Minibinder swaps against a Burkholderia thioesterase family protein

The target is a Burkholderia thioesterase family protein, possibly a single domain of it: MSGACVEIPVDISSRFNVLGYPNGGYLTRLAAETLGGRSAHPDLLSINASFLGHPVSGPATARIIDFGSTKSLSRATLSLMQDGDLKAFYVATFTDFSRTTGASASHCAGPQLPVTPYHACVRIDTLAFPDPMRSFISQFNLRLAPGVLQNSVPESTATIEGWISLEDEASSTLASLALFADAFPPPIYNIIDRTEWQSVPTIEYAVHVKANPGPGPIHARFLTKEVRNGLLVIDGELRDMDGRLVAESRQLAKFRGTFGTPSRAS

The starting design is an 81-residue helical minibinder: MIFSEKEMEEIVEKLRENPGFLDEFIEELKERSKKFKKENPEDRLIVRSIAQLIDLLEDFPENWENIMEVLKKIMREINER

Here is the predicted structure of the unmutated complex.
Amino acid sequence: MSGACVEIPVDISSRFNVLGYPNGGYLTRLAAETLGGRSAHPDLLSINASFLGHPVSGPATARIIDFGSTKSLSRATLSLMQDGDLKAFYVATFTDFSRTTGASASHCAGPQLPVTPYHACVRIDTLAFPDPMRSFISQFNLRLAPGVLQNSVPESTATIEGWISLEDEASSTLASLALFADAFPPPIYNIIDRTEWQSVPTIEYAVHVKANPGPGPIHARFLTKEVRNGLLVIDGELRDMDGRLVAESRQLAKFRGTFGTPSRAS
Amino acid sequence: MIFSEKEMEEIVEKLRENPGFLDEFIEELKERSKKFKKENPEDRLIVRSIAQLIDLLEDFPENWENIMEVLKKIMREINER
């Protein structure tokens, strides 16, 4: 630890603050960018986060332990420190997608679900949110598939589908996939009465990158399979405009809501 | 209206003088938010945002000053409509 540990200053931007705190997906992107700038291999392959506290925008310290490199992989940890407190912990792996070899296969789990076209999706109405939430949502071109969050129909499922990009497309990177995968409403809201919506705070967050995305917005689909004892998992899939799977995500989160009358759909 | 701007300023001053007041404030905020929710069903995203801030106050009471600043912005926005 001591021989490989370095501390470097980082700045936590206020650009992606939500309700007064930097968004977890942004913090994960910041960690990926910080580690990537020091990595022997250029491409984010995976990053896994534990969120332990809530930093504020402003100066912070990245405490990095480099686990070294093999021919194809570089691995490191990052502890995000602010005012002497550990706020988040990351484990990340980097590779070089231009130099990786080996077999490829697509759609191993069967045909992918149809993608709702970009132009059929509807941009989120940011004016429906209070300003401390609106400022975050307004950083994205975020469009949801028709019928999402309408949850008045019996056949609604715990899924969210849509398209996302940044207003500033020059900021789109592999690390931006971590930002995007944490920018959507939680899927559980699609099957809960709107009066029952409660917070879904993230405990752990993982992003596994599959490929460099092509240009344009990213399609994302998220689902939750069950809620058990106030805990849930959100599984995400991110695809580029050409339909290539570019990332998978998983969040472990708390669910503080309740369910009313059981759904009649089955 | 949940809290007026005057009430919010008074609460912040009370919390600066006596952080132990935080639990009483949280309970009052929950009660007033519940009433606001019943009277304003179209404002569910506002109520959800306040609920998240309540969770943060309960989980991270040391962060109360930053959370109060966010709450003041939300209250001002509600009161100006």

Binder helices 3 and 4 lie across the target's loops, covering Leu19, Tyr21, Pro130 and Trp197, with salt bridges to Arg134 and Arg256. All structures and binding outcomes here are computed predictions, not measurements. Each mutant builds on the best design so far. Swapped residues are the binder's, and the residues they touch are the target's.

Mutant 1. The swaps are Ser49 to Ile, Val70 to Phe and Glu77 to Asn. Ser49 and Val70 rest on Leu19, and Glu77 pairs with Arg134. Flagging this set: probably far looser than the starting design. The model cannot place it reliably. Crowding around Leu19 or the missing salt bridge could be responsible.

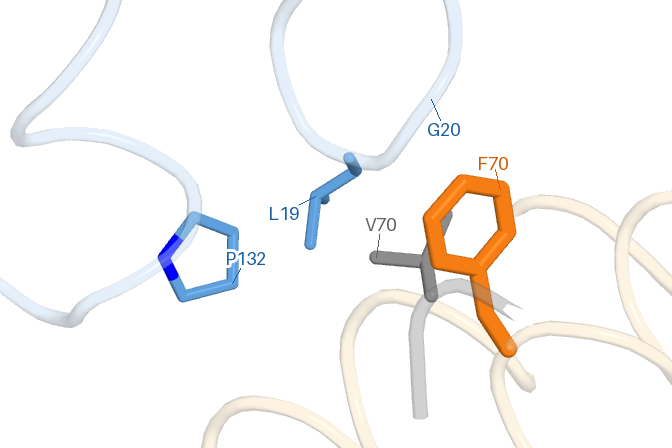
Val70 to Phe near target Leu19, Gly20 and Pro132, with the old side chain gray, the new one orange and target residues blue. These views use one predicted model apiece and draw its polar contacts as dashes; some don't hold up in repeat predictions, and the text doesn't count them.

Mutant 2. Gln52 goes to Gly, Asp55 to Ser and Asn63 to Gln. Gln52 contacts Leu19 and Ser199, Asp55 pairs with Arg256, and Asn63 grazes Tyr21 and His54. With these swaps, predicted binding weakens sharply, and no dependable pose emerges. Glycine removes a packing side chain and may destabilize helix 3, though its effect is not isolated.

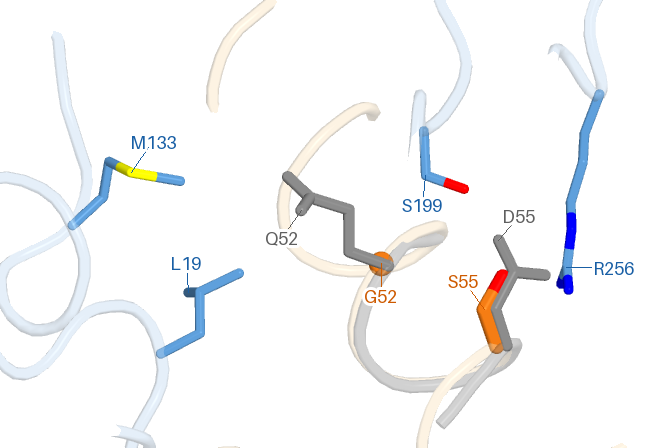
Asp55 to Ser and Gln52 to Gly, laid onto the earlier pose near target Leu19, Met133, Ser199 and Arg256.

Mutant 3. Ser49 goes to Ile, Asn63 to Leu and Ile67 to Leu. Ser49 sits against Leu19, while the other two lie by Tyr21. What this mutant does to modelled binding is greatly reduce it, leaving its placement uncertain. Ile49 is shared with mutant 1, so a branched side chain may fit poorly there.

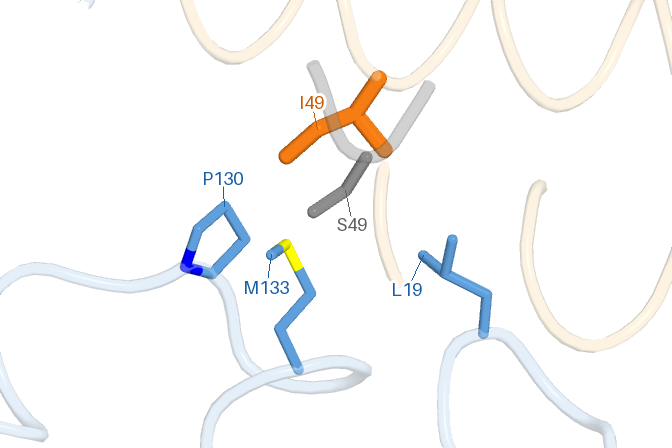
Ser49 to Ile near target Leu19, Pro130 and Met133.

Mutant 4. Asp55 goes to Ser, Asn66 to Leu and Val70 to Thr. Asp55 engages Ser199 and Arg256, Asn66 hydrogen-bonds to Gly20 and Tyr21, and Val70 touches Leu19 and Pro132. Flagging these swaps: probably tighter than the starting design, and all carry forward. Ser55 hydrogen-bonds to both its partners, and Leu66 lies against Tyr21 and Val56. Thr70 keeps valine's shape and packing while adding a hydrogen bond to the Leu19 backbone, a plausible source of gain.

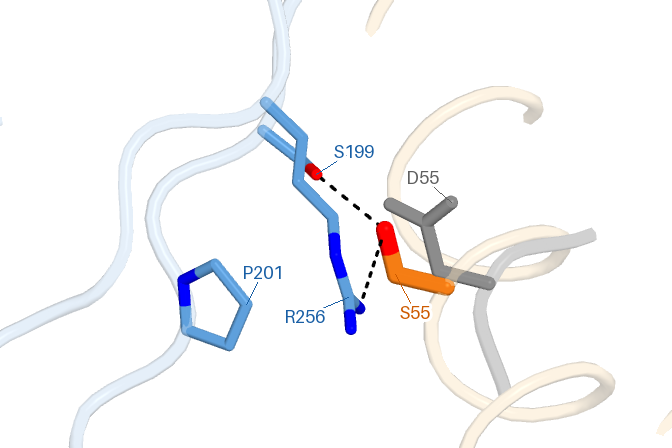
Asp55 to Ser near target Ser199, Pro201 and Arg256.

Mutant 5. Glu9 goes to Asp, Leu56 to Ile and Ile67 to Ser. Glu9 has no lasting target contact, Leu56 touches Tyr21 and His54, and Ile67 leans on Tyr21. With these changes, predicted binding improves, and all are kept. Asp9 stays off the interface and Ile56 retains Tyr21. Ser67 hydrogen-bonds to Tyr21, as does the backbone of binder Asn63, which also bonds to the His54 backbone. A small polar residue may let this region settle closer.

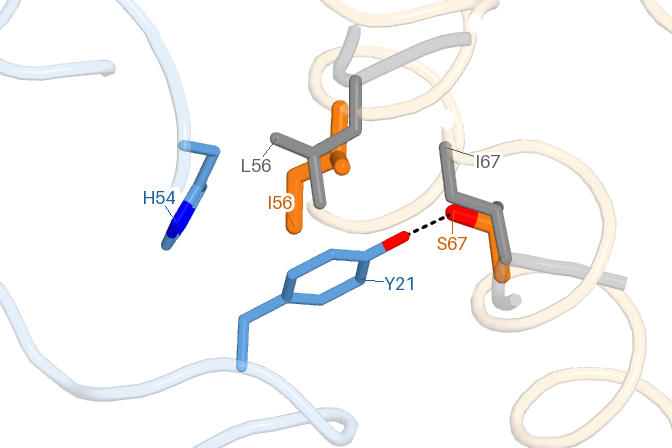
Leu56 to Ile and Ile67 to Ser near target Tyr21 and His54.

Mutant 6. Arg48 goes to Glu, Asn63 to Asp and Lys73 to Arg. Arg48 rests on Tyr189, Asn63 links Tyr21 and His54, and Lys73 touches Pro132. The expected effect on binding is to reduce it. Arg73 gains a salt bridge to Asp131, but Glu48 leaves Tyr189 for Trp197 and Asp63 loses the His54 bond. Binder Lys30, Ser33 and Ala51 also come off Trp197, and these losses may outweigh the new charge pair.

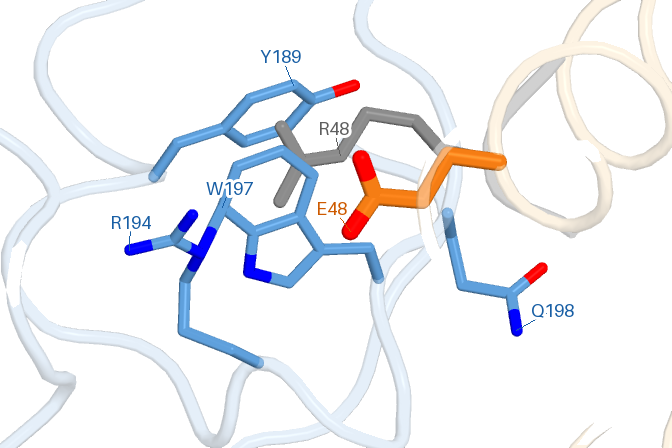
Arg48 to Glu near target Tyr189, Arg194, Trp197 and Gln198.

Mutant 7. Ile56 goes to Met, Ser67 to Pro and Glu77 to Asp. The first two contact Tyr21, and Glu77 hydrogen-bonds to the Asp131 backbone. Flagging this combination: probably much looser than the best design so far. The binder shifts, and although Met56 reaches Leu19, Pro67 gives up the hydrogen bonds to Tyr21. The shorter Asp77 loses its backbone bond and sits near the like charge of Asp131. Either loss could contribute.

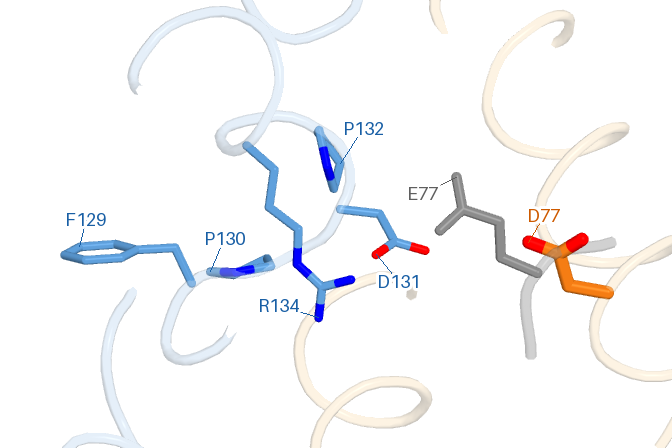
Glu77 to Asp near target Phe129, Pro130, Asp131, Pro132 and Arg134.

Mutant 8. Lys37 goes to Gly, Arg44 to His and Phe60 to His. Lys37 hydrogen-bonds to the Thr195 backbone, Arg44 lies against Arg194, and Phe60 covers Gly53 and His54. With these swaps, modelled binding improves, and they carry forward. Both histidines keep the old packing, and the mostly neutral His44 probably relieves repulsion from Arg194. Gly37 only brushes Thr195, but binder Lys38 now pairs with Glu196 and Ser33 hydrogen-bonds to Trp197.

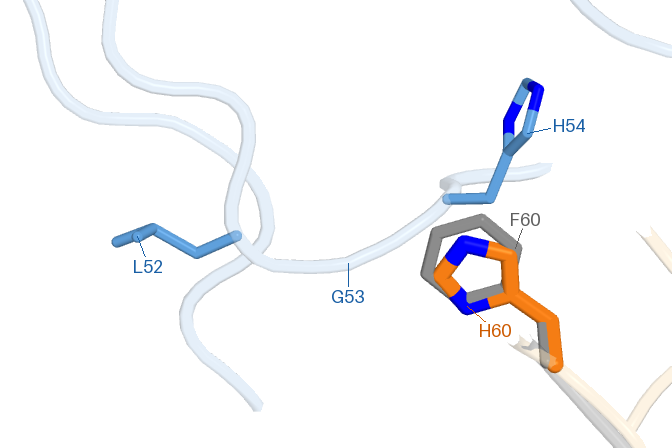
Phe60 to His near target Leu52, Gly53 and His54.

Mutant 9. Pro41 goes to Gln, Ala51 to Asn and Ile74 to Leu. Pro41 skims Arg194 and Thr195, Ala51 touches Trp197, and Ile74 sits on Pro130 and Pro132. What this does to predicted binding is essentially nothing, so it is not kept. Gln41 meets Thr195, Asn51 bonds to the Trp197 backbone, and Leu74 holds both prolines. Helix 2 loses contacts with Trp197, perhaps cancelling the gains.

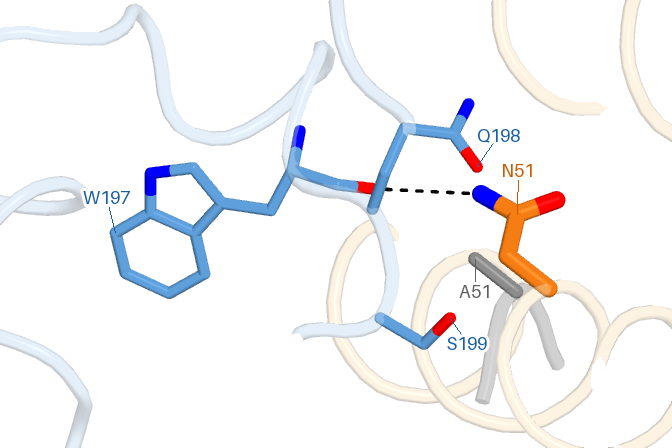
Ala51 to Asn near target Trp197, Gln198 and Ser199.

Mutant 10. Lys6 goes to Glu, Ile11 to Ala and Asn63 to Ser. Only Asn63 steadily touches the target, at Tyr21 and His54. Flagging these swaps: probably indistinguishable from the best design so far, which stands. Ser63 keeps the backbone hydrogen bond to Tyr21 but drops the one to His54, suggesting the latter is dispensable here.

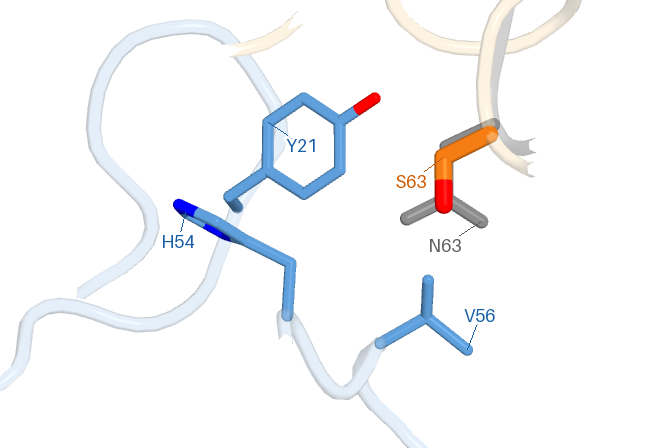
Asn63 to Ser near target Tyr21, His54 and Val56.

Mutant 11. Leu45 goes to Ile, His60 to Phe and Glu77 to Asp. Leu45 nestles against Leu127, Ala128 and Phe129, His60 covers Gly53 and His54, and Glu77 meets Pro130 and Asp131. With these changes, predicted binding falls steeply, and no credible pose remains. Earlier designs accommodate Phe60, so suspicion falls on Ile45, which branches nearer the backbone, and on Asp77, shared with mutant 7.

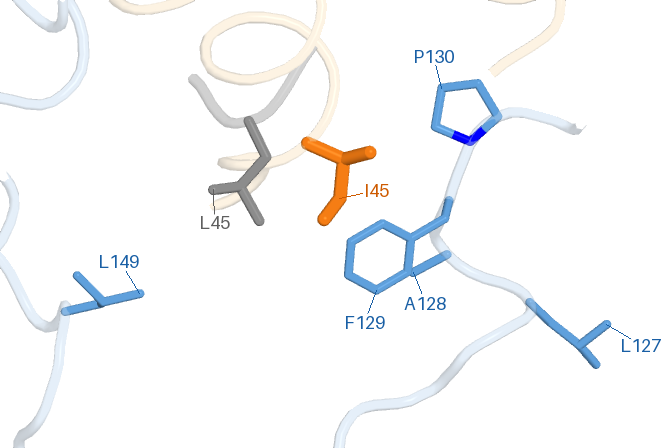
Leu45 to Ile near target Leu127, Ala128, Phe129, Pro130 and Leu149.

Mutant 12. Glu42 goes to Tyr, His44 to Trp and Thr70 to Lys. Glu42 grazes Arg194, His44 rests on it, and Thr70 bonds to the Leu19 backbone. The computed effect on binding is to weaken it. Tyr42 finds no steady partner, while Trp44 extends to Leu149 and Tyr189. Lys70 loses the hydrogen bond and puts a charge between Leu19 and Pro132, a likely cost.

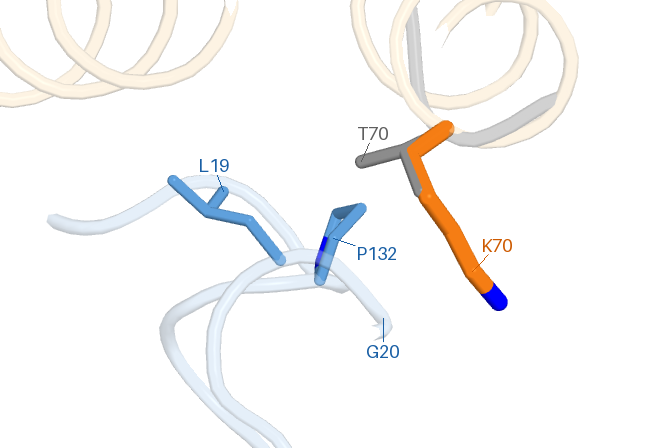
Thr70 to Lys near target Leu19, Gly20 and Pro132.

Mutant 13. Lys34 goes to Val, Ser55 to Glu and His60 to Ser. Lys34 touches Trp197, Ser55 bonds to Ser199 and Arg256, and His60 covers Gly53 and His54. Flagging this set: probably level with the best design so far, which stays. Val34 keeps Trp197 and Ser60 keeps His54. Glu55 forms a salt bridge with Arg256 as binder Asp59 loses its own, apparently an even exchange.

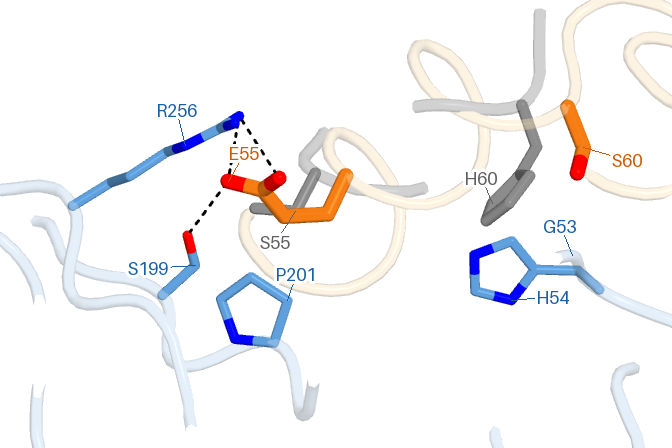
Ser55 to Glu and His60 to Ser near target Gly53, His54, Ser199, Pro201 and Arg256.

Mutant 14. Ser49 goes to Ala, His60 to Gln and Ile74 to Arg. Ser49 and Ile74 both touch Pro130, and His60 lies on Gly53 and His54. With these swaps, expected binding weakens greatly, and the pose is unresolved. No contacts are available to explain this, though a charged Arg74 may suit the nonpolar proline patch poorly.

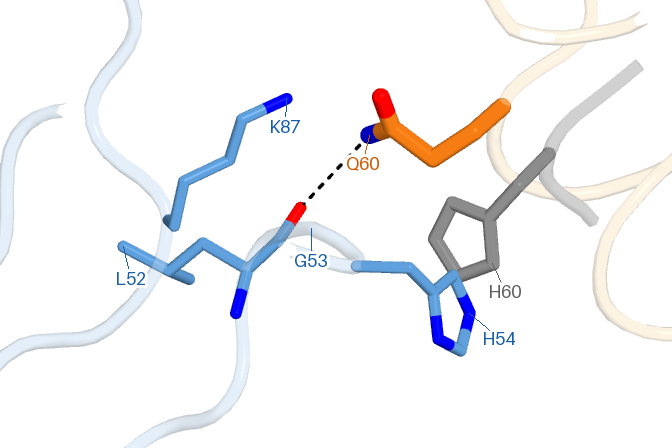
His60 to Gln near target Leu52, Gly53, His54 and Lys87.

The best design overall is mutant 8, which includes the swaps of mutants 4 and 5 and is predicted to bind far better than the start: MIFSEKEMDEIVEKLRENPGFLDEFIEELKERSKKFGKENPEDHLIVRSIAQLISILEDHPENWELSMETLKKIMREINER

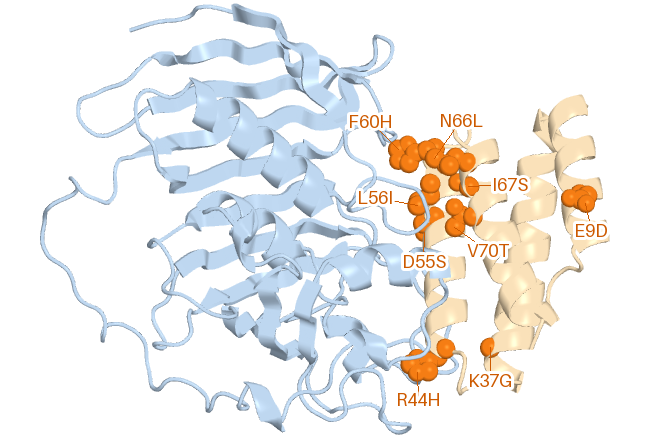
The final complex, with the target pale blue, the binder pale orange and changed side chains as orange spheres.

The predictions favor nonpolar packing with well-placed hydrogen bonds, although no swap is tested alone. On the binder, they favor Leu45 against target Leu127 to Phe129, Ile or Leu at 74 on Pro130 and Pro132, and Ile56 and Leu66 around Tyr21. Small hydroxyl side chains suit position 67, facing Tyr21, and position 70, facing the Leu19 backbone. Target Arg256 takes Ser or Glu at 55 with acids nearby, Arg194 appears to prefer His to Arg at 44, and Trp197 is best kept covered by helices 2 and 3. Ser49, Gln52 and Glu77 are worth retaining, since every mutant altering them is predicted to bind far worse. The predictions also argue against proline at 67, long or bulky residues at 70, and arginine at 74.